# Antibody swaps against a Streptomycetaceae carrier domain

The target, a carrier domain-containing protein from Streptomycetaceae: MPVTAYPGLVAFIADKAEIPIEEVDPERTLEDLSLDSLTLIEIALYIQRAYGIEVPEGDLVLGQKLSEWAAYLDERSGR

The starting antibody Fv: VH: EVKLVESGGGLVKPGGSLKLSCTASGINVEDDEMSWVRQIPEKRLEWVASIDFASLIFYPDSVKGRFTISRDNVRNILYLQMSSLRSEDTALYYCARDFPFVYWGQGTLVTVSS VL: DIVMTQAAFSNPVTLGTSASISCRSTKSVIDNFGYLELYWYLQKPGQSPQLLIYQATNRFSGVPDRFSSSGSGTDFTLRISRVEAEDVGVYYCAQALYMKFTFGGGTKLEIK

Predicted structure:
Amino acid sequence: MPVTAYPGLVAFIADKAEIPIEEVDPERTLEDLSLDSLTLIEIALYIQRAYGIEVPEGDLVLGQKLSEWAAYLDERSGR
Amino acid sequence: EVKLVESGGGLVKPGGSLKLSCTASGINVEDDEMSWVRQIPEKRLEWVASIDFASLIFYPDSVKGRFTISRDNVRNILYLQMSSLRSEDTALYYCARDFPFVYWGQGTLVTVSS
Amino acid sequence: DIVMTQAAFSNPVTLGTSASISCRSTKSVIDNFGYLELYWYLQKPGQSPQLLIYQATNRFSGVPDRFSSSGSGTDFTLRISRVEAEDVGVYYCAQALYMKFTFGGGTKLEIK
Repeated sequence: MPVTAYPGLVAFIADKAEIPIEEVDPERTLEDLSLDSLTLIEIALYIQRAYGIEVPEGDLVLGQKLSEWAAYLDERSGR
Repeated sequence: EVKLVESGGGLVKPGGSLKLSCTASGINVEDDEMSWVRQIPEKRLEWVASIDFASLIFYPDSVKGRFTISRDNVRNILYLQMSSLRSEDTALYYCARDFPFVYWGQGTLVTVSS
Repeated sequence: DIVMTQAAFSNPVTLGTSASISCRSTKSVIDNFGYLELYWYLQKPGQSPQLLIYQATNRFSGVPDRFSSSGSGTDFTLRISRVEAEDVGVYYCAQALYMKFTFGGGTKLEIK
């Protein structure tokens, strides 16, 4: 089963968190990166625009690990 | 059909400047990751710049500070402004769309020579 | 920087037989999320490069299933079963970790 990567999304999160891309750790959360619900909305919009994946309100939250975000996208990805 | 057409290449002296254009059709440059990749004579491919739809910009160290990627979303054109050109910048410059480089133009030749 | 290494020529192959092209990276091309950021391109004579394989093992749309790729970490192989005349060209591997891209030097597929 191929696993799709989201390097553009990771770069977007890194930019919002003001850290290097390689420091975006899948075991951390948006909360751990000091990002807020406004940024969560921006990330959901990024995902829709970049990958064509709708993220309904509540499906992803600030307290989830970034690995869980990736898994969510893999399940819904046609990539 | 996605089509990318590069232009603006030519002969330039070391230390000079040149601005390359990539005219896109079938896609909007503002909606995708767009890149410049060059092919050094007969062999090596080298990435030189990328800009994504969120306007994040990336360069390798070899061109950072000398090259600037930008786009004109109204005209649907991607640009590469090159300055302080060196002989090692001589290459065929491709415009590419998507991550990684899925759609490629035909390239425009830049020759940096005395 | 991650250096991608390829031999300049494959072993010459007879049409209809298999070919293998190797690529080695100086560091792992696995990102923090466990994804392999390795790509294969073909440049046919007089043409721009075209994508064959993305993220190490996935064939790009329209690429025949006789192309496959395998490997892990730092060593990767592109395999072409039943080589056809249209497969002639130079094959490049590339890594794309953390929005930085480097290409191998290319391997020319030779038909004998």

The site spans the target's N-terminal stretch, the helix from Pro7 to Asp15, residues Ile21 to Pro26, and helical patches around Tyr46 and Leu66. Antibody residues carry H: (heavy) or L: (light) and are numbered sequentially along each chain; unprefixed residues are the target's. All structures and outcomes here are computed, with no experimental check. Each candidate is built on, and compared with, the reference, the best design so far.

## CDR-L1 and the heavy-chain loops

Might L:D31L make this a weaker binder? Prediction: yes, far weaker. L:Asp31 only grazes Ala5, yet leucine leaves no reliable pose. Contacts don't explain this; perhaps aspartate shapes the loop.

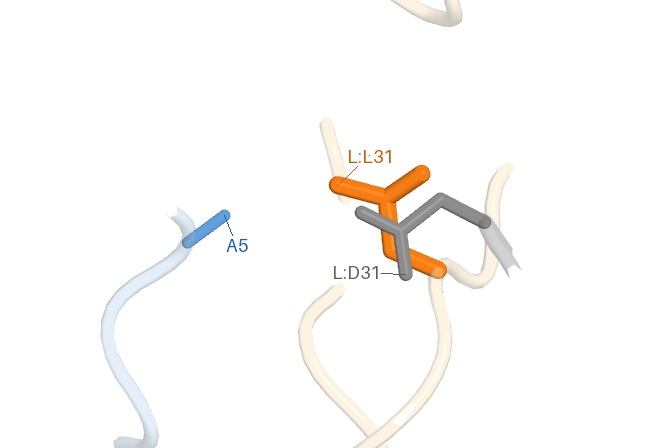
L:D31L near Ala5, overlaid on the reference pose, with the old side chain gray, the new orange and target residues blue. Each close-up shows one of several predicted models, with close polar atoms joined by dashes; only those that persist from model to model count as bonds in the text.

Is H:F53N/H:F99L a poorer binder than the reference? Prediction: yes, much poorer. H:Phe53 lies against Tyr46, Arg49 and Ala50; asparagine keeps only Ala50, hydrogen-bonding to its backbone. H:Leu99 leaves Pro7, and H:Asp31 loses its salt bridge to Arg49. New bonds apparently cannot compensate.

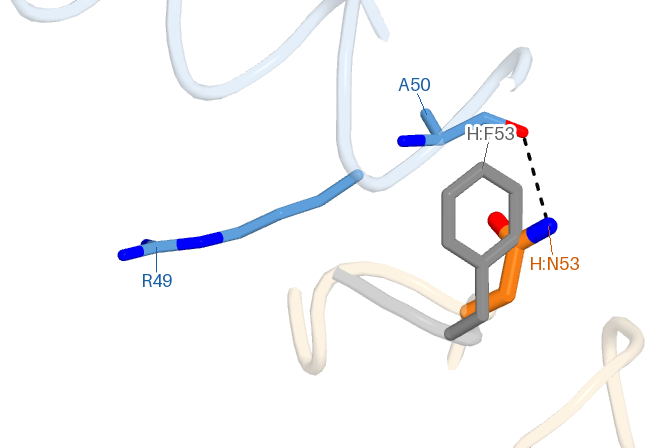
H:F53N beside Arg49 and Ala50, with the old binder overlaid on the new pose.

Before we order H:F99W/L:F33Y, does it hurt binding? Prediction: no, it is essentially neutral. H:Trp99 merely brushes Pro7. L:Tyr33 retains phenylalanine's contacts with Val10, Pro26 and Leu66 and gains a hydrogen bond to Val24's backbone, while L:Asn32 loses one there, possibly an even trade.

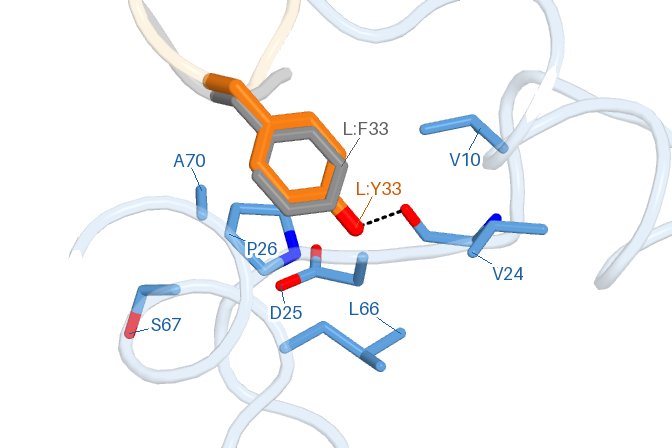
L:F33Y among Val10, Val24, Pro26 and Leu66.

Would H:A54G/L:N32G weaken the binder? Prediction: yes, greatly, with no dependable pose. H:Ala54 touches Phe12 and Tyr46, and L:Asn32 bonds to the backbone of Glu22 and Val24. Glycine removes both side chains and may loosen both loops.

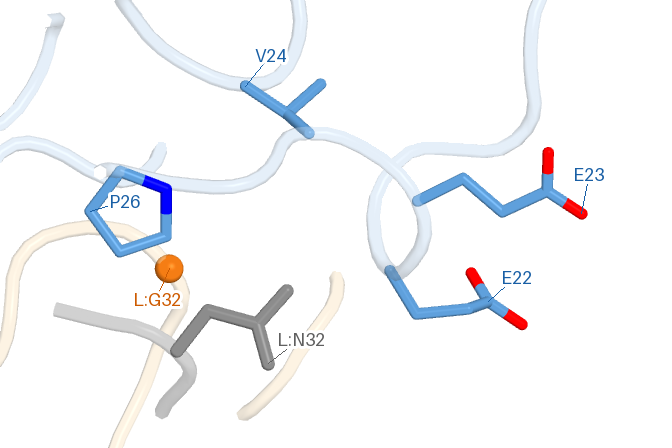
L:N32G near Glu22, Val24 and Pro26, overlaid on the reference pose.

## Around Ala11, Ala5 and Ile21

Does H:L56R bind more poorly than the reference? Prediction: yes, more poorly. Leucine rests against Ala11 and Asp15. Arginine adds Phe12 and backbone bonds to Gly8 and Ala11, but forms no salt bridge with Asp15, and H:Ala54 loses Tyr46. Burying an unpaired charge may cost more than those bonds repay.

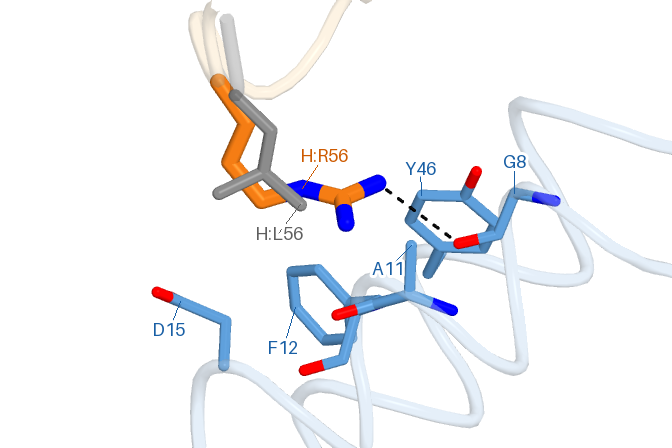
H:L56R beside Gly8, Ala11, Phe12 and Asp15.

If we order H:N28K/L:E37Q, does binding suffer? Prediction: no, it stays about level. H:28 has no lasting target contact in either form, and L:37 only skims Ala5, so these charges probably matter little.

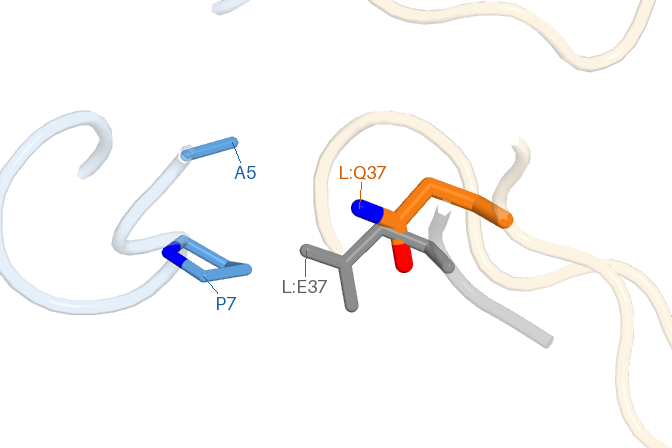
L:E37Q near Ala5 and Pro7.

Could L:N32I/L:Y35I give a weaker binder? Prediction: yes, far weaker, without a credible pose. Isoleucine's side chain can supply neither L:Asn32's hydrogen bonds nor L:Tyr35's bonds to Thr4 and Asp74, and it offers no ring to cover Val3 through Ala5. Either swap could be responsible.

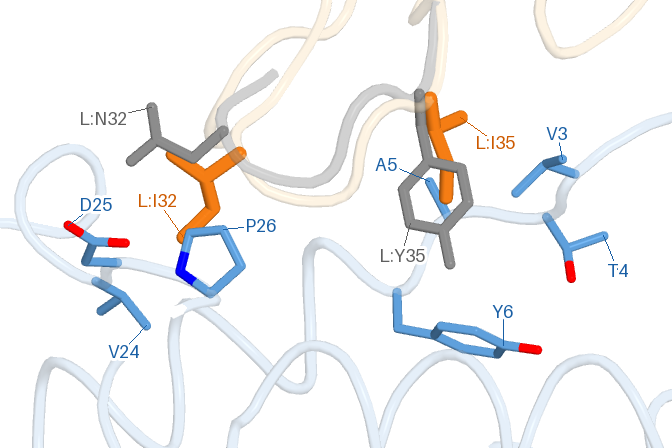
L:N32I/L:Y35I near Val3 to Tyr6 and Val24 to Pro26, overlaid on the reference pose.

Is H:N28K/H:D32Y the poorer binder? Prediction: no, an equivalent one. Neither CDR-H1 position engages the target steadily, before or after. H:Phe99 slips off Pro7 at no evident cost.

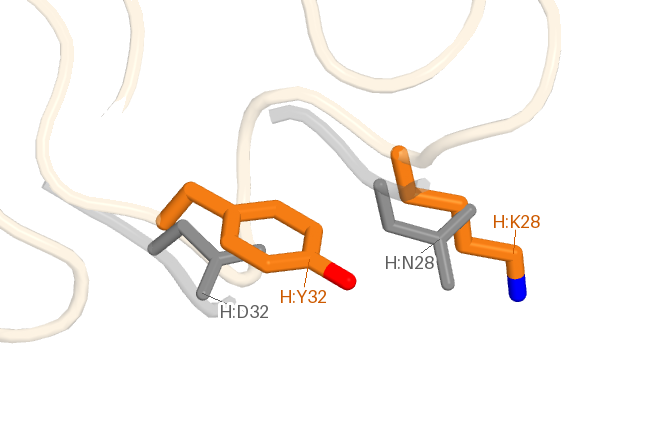
H:N28K/H:D32Y, with no target residue close enough to draw.

Before L:Y98P goes on order, does it harm binding? Prediction: yes, severely, and no trustworthy pose emerges. Tyrosine covers Ile21 and Glu22; proline lacks that reach and may also distort CDR-L3.

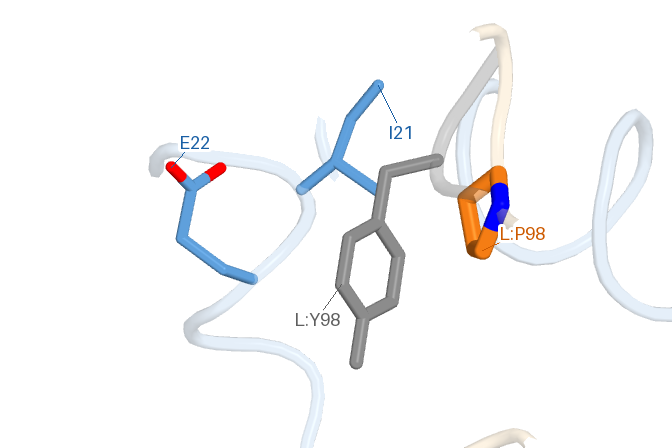
L:Y98P beside Ile21 and Glu22.

## CDR-L1 between Ala5 and Pro26

Might L:Y35W make a weaker binder? Prediction: not weaker; stronger, in fact. Tryptophan gives up tyrosine's hydrogen bonds to Thr4 and Asp74 and settles against Ala5, Tyr6, Pro7 and Val10. Its broader ring probably suits this largely nonpolar patch. This candidate becomes the reference.

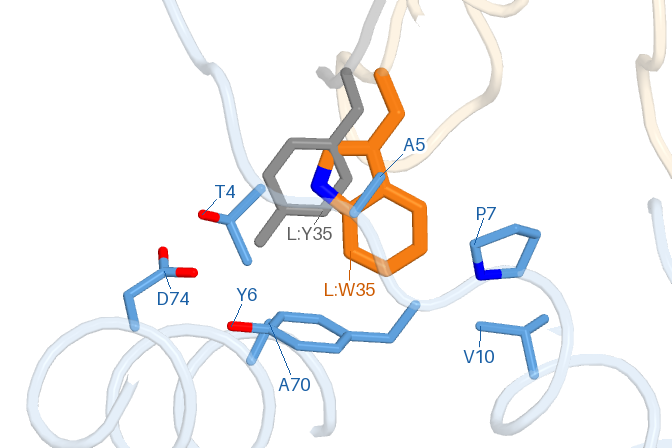
L:Y35W against Ala5, Tyr6, Pro7 and Val10.

Is H:E30F/L:N32Q a poorer binder than this new reference? Prediction: no, a better one. H:30 bonds to Arg49 through its own backbone either way. The longer L:Gln32 bonds to the backbone of Ile21 and Val24 and touches Glu22 and Pro26, while L:Tyr54 and L:Gln55 gain bonds to Pro2 and Thr4. The credit cannot be divided, and both swaps carry forward.

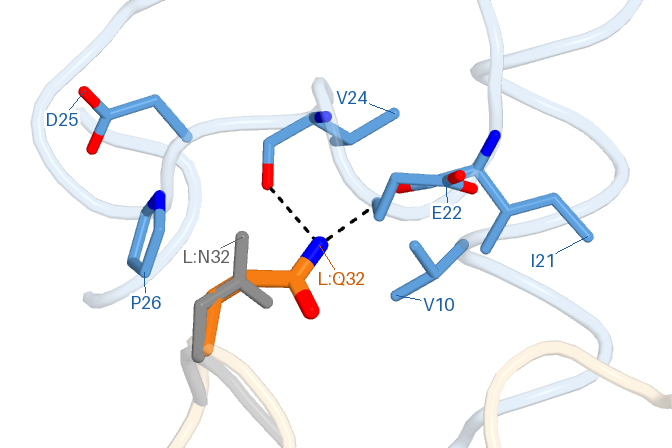
L:N32Q beside Ile21, Glu22, Val24 and Pro26.

Would ordering L:F33K/L:Y98E cost us binding? Prediction: yes, heavily, leaving no convincing pose. Lysine replaces a ring nestled among Val10, Val24, Pro26 and Leu66, and glutamate replaces one beside Ile21 and the acidic Glu22. Both charges seem ill suited.

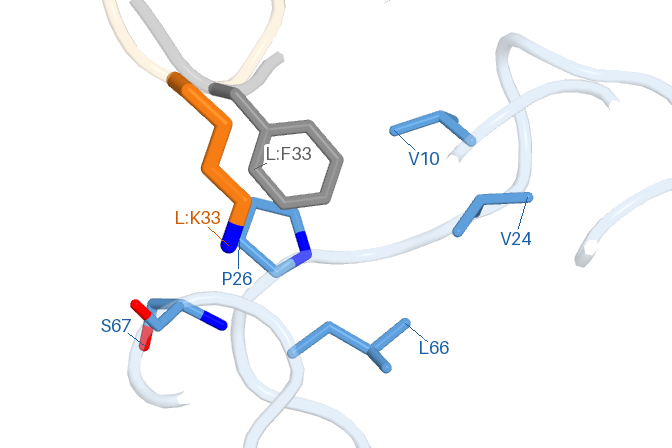
L:F33K among Val10, Val24, Pro26 and Leu66, overlaid on the reference pose.

## The helical faces and the N-terminus

Could H:L56V/H:V102L weaken the binder? Prediction: yes, by a wide margin. The shorter H:Val56 keeps Asp15 but loses Ala11 and Phe12. H:102 loses its faint touch on Met1, and L:Tyr54 lets go of Met1 and Pro2. Either region could account for the drop.

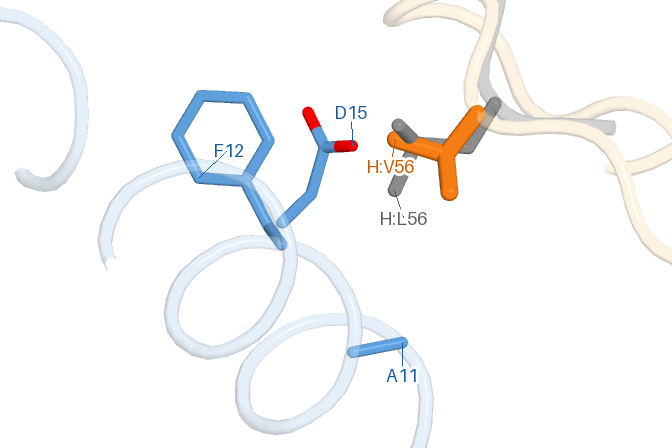
H:L56V beside Ala11, Phe12 and Asp15.

Does H:F30Q/L:W35L bind more poorly than the reference? Prediction: yes, it does. H:Gln30 preserves the backbone bond to Arg49, whereas L:Leu35 holds Tyr6 and Pro7 but surrenders Ala5, Val10 and Ala70. The missing ring is the likelier cause, though it is not isolated.

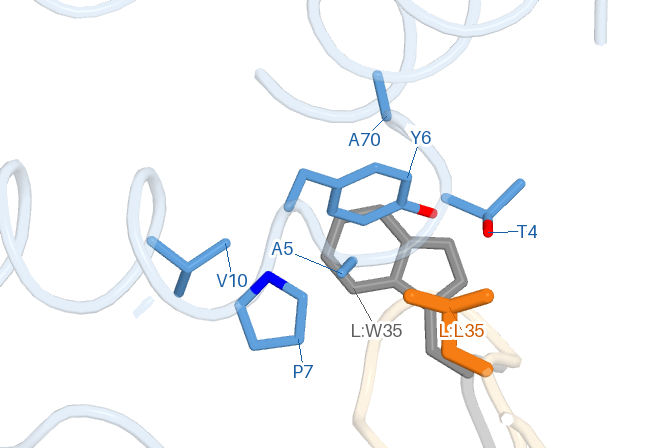
L:W35L near Ala5, Tyr6, Pro7, Val10 and Ala70.

Before we order H:F53I/L:Q32L, does it hurt binding? Prediction: yes, badly. H:Ile53 loses Tyr46 and only brushes Arg49 and Ala50. L:Leu32 trades glutamine's hydrogen bonds for contact with Val10, Pro26 and Leu66. The pose shifts, and H:Leu56 leaves Ala11 and Asp15. Nonpolar character alone seems insufficient.

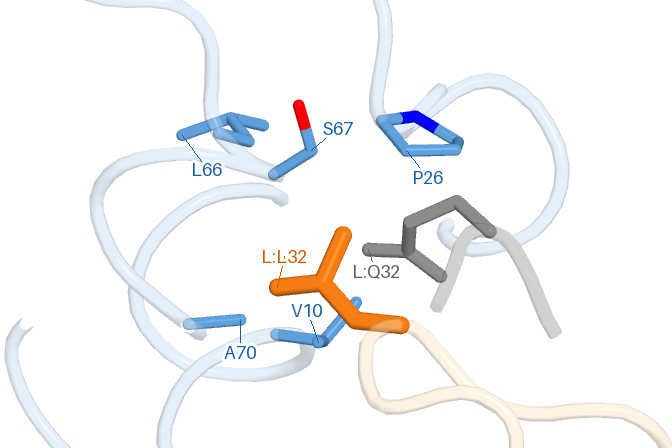
L:Q32L near Val10, Pro26 and Leu66, with the old binder overlaid on the new pose.

Might L:F60A/L:M99L make a weaker binder? Prediction: no, a stronger one. L:Ala60 scarcely reaches Met1, which phenylalanine covered. L:Leu99 keeps methionine's contact with Pro7 but drops Ile21, and H:Phe99 leaves Pro7. These losses do not explain the gain. Both swaps enter the reference.

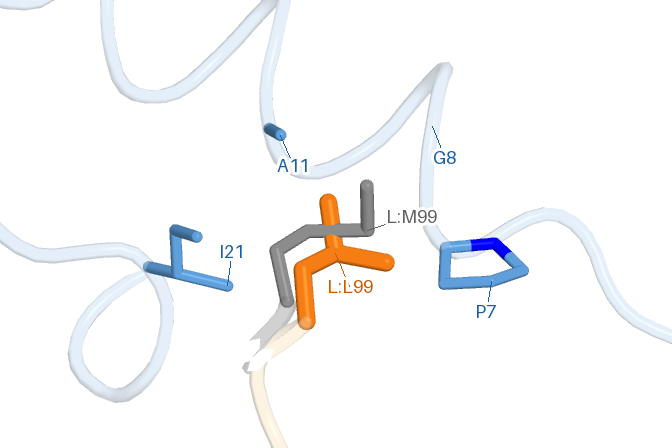
L:M99L near Pro7, Gly8, Ala11 and Ile21.

## What the target wants

The best design carries H:E30F/L:N32Q/L:Y35W/L:F60A/L:M99L and is predicted to bind far better than the start, with a confidently modelled interface.

Its sequence: VH: EVKLVESGGGLVKPGGSLKLSCTASGINVFDDEMSWVRQIPEKRLEWVASIDFASLIFYPDSVKGRFTISRDNVRNILYLQMSSLRSEDTALYYCARDFPFVYWGQGTLVTVSS VL: DIVMTQAAFSNPVTLGTSASISCRSTKSVIDQFGWLELYWYLQKPGQSPQLLIYQATNRASGVPDRFSSSGSGTDFTLRISRVEAEDVGVYYCAQALYLKFTFGGGTKLEIK

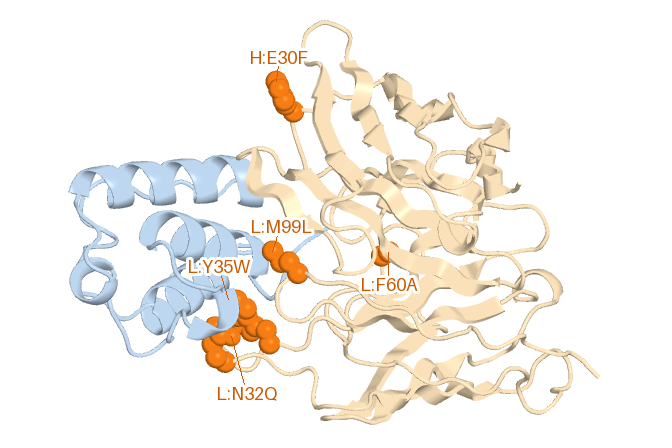
The final complex, with the target pale blue, the binder pale orange and changed side chains as orange spheres.

The predictions favor an aromatic CDR-L1: tryptophan at L:35 over Ala5, Tyr6 and Val10, and phenylalanine or tyrosine at L:33 by Pro26 and Leu66. At L:32 they favor an amide that bonds to the backbone around Val24, with glutamine in the best design. L:Tyr98 covers Ile21 and Glu22, L:Tyr54 and L:Gln55 hold the N-terminal backbone, and L:Asp31 is worth keeping despite its slight contact.

On the heavy chain, they favor H:Phe53 against Tyr46, Arg49 and Ala50, H:Ala54 by Phe12, H:Leu56 against Ala11, and H:Asp31 paired with Arg49. H:28, H:32 and L:37 appear tolerant.

They argue against leucine at L:31, proline at L:98 and arginine at H:56. Less certainly, since these swaps came in pairs, they disfavor glycine or aliphatic residues at L:32, and aliphatic, polar or charged replacements for the rings at L:33, L:35, L:98 and H:53.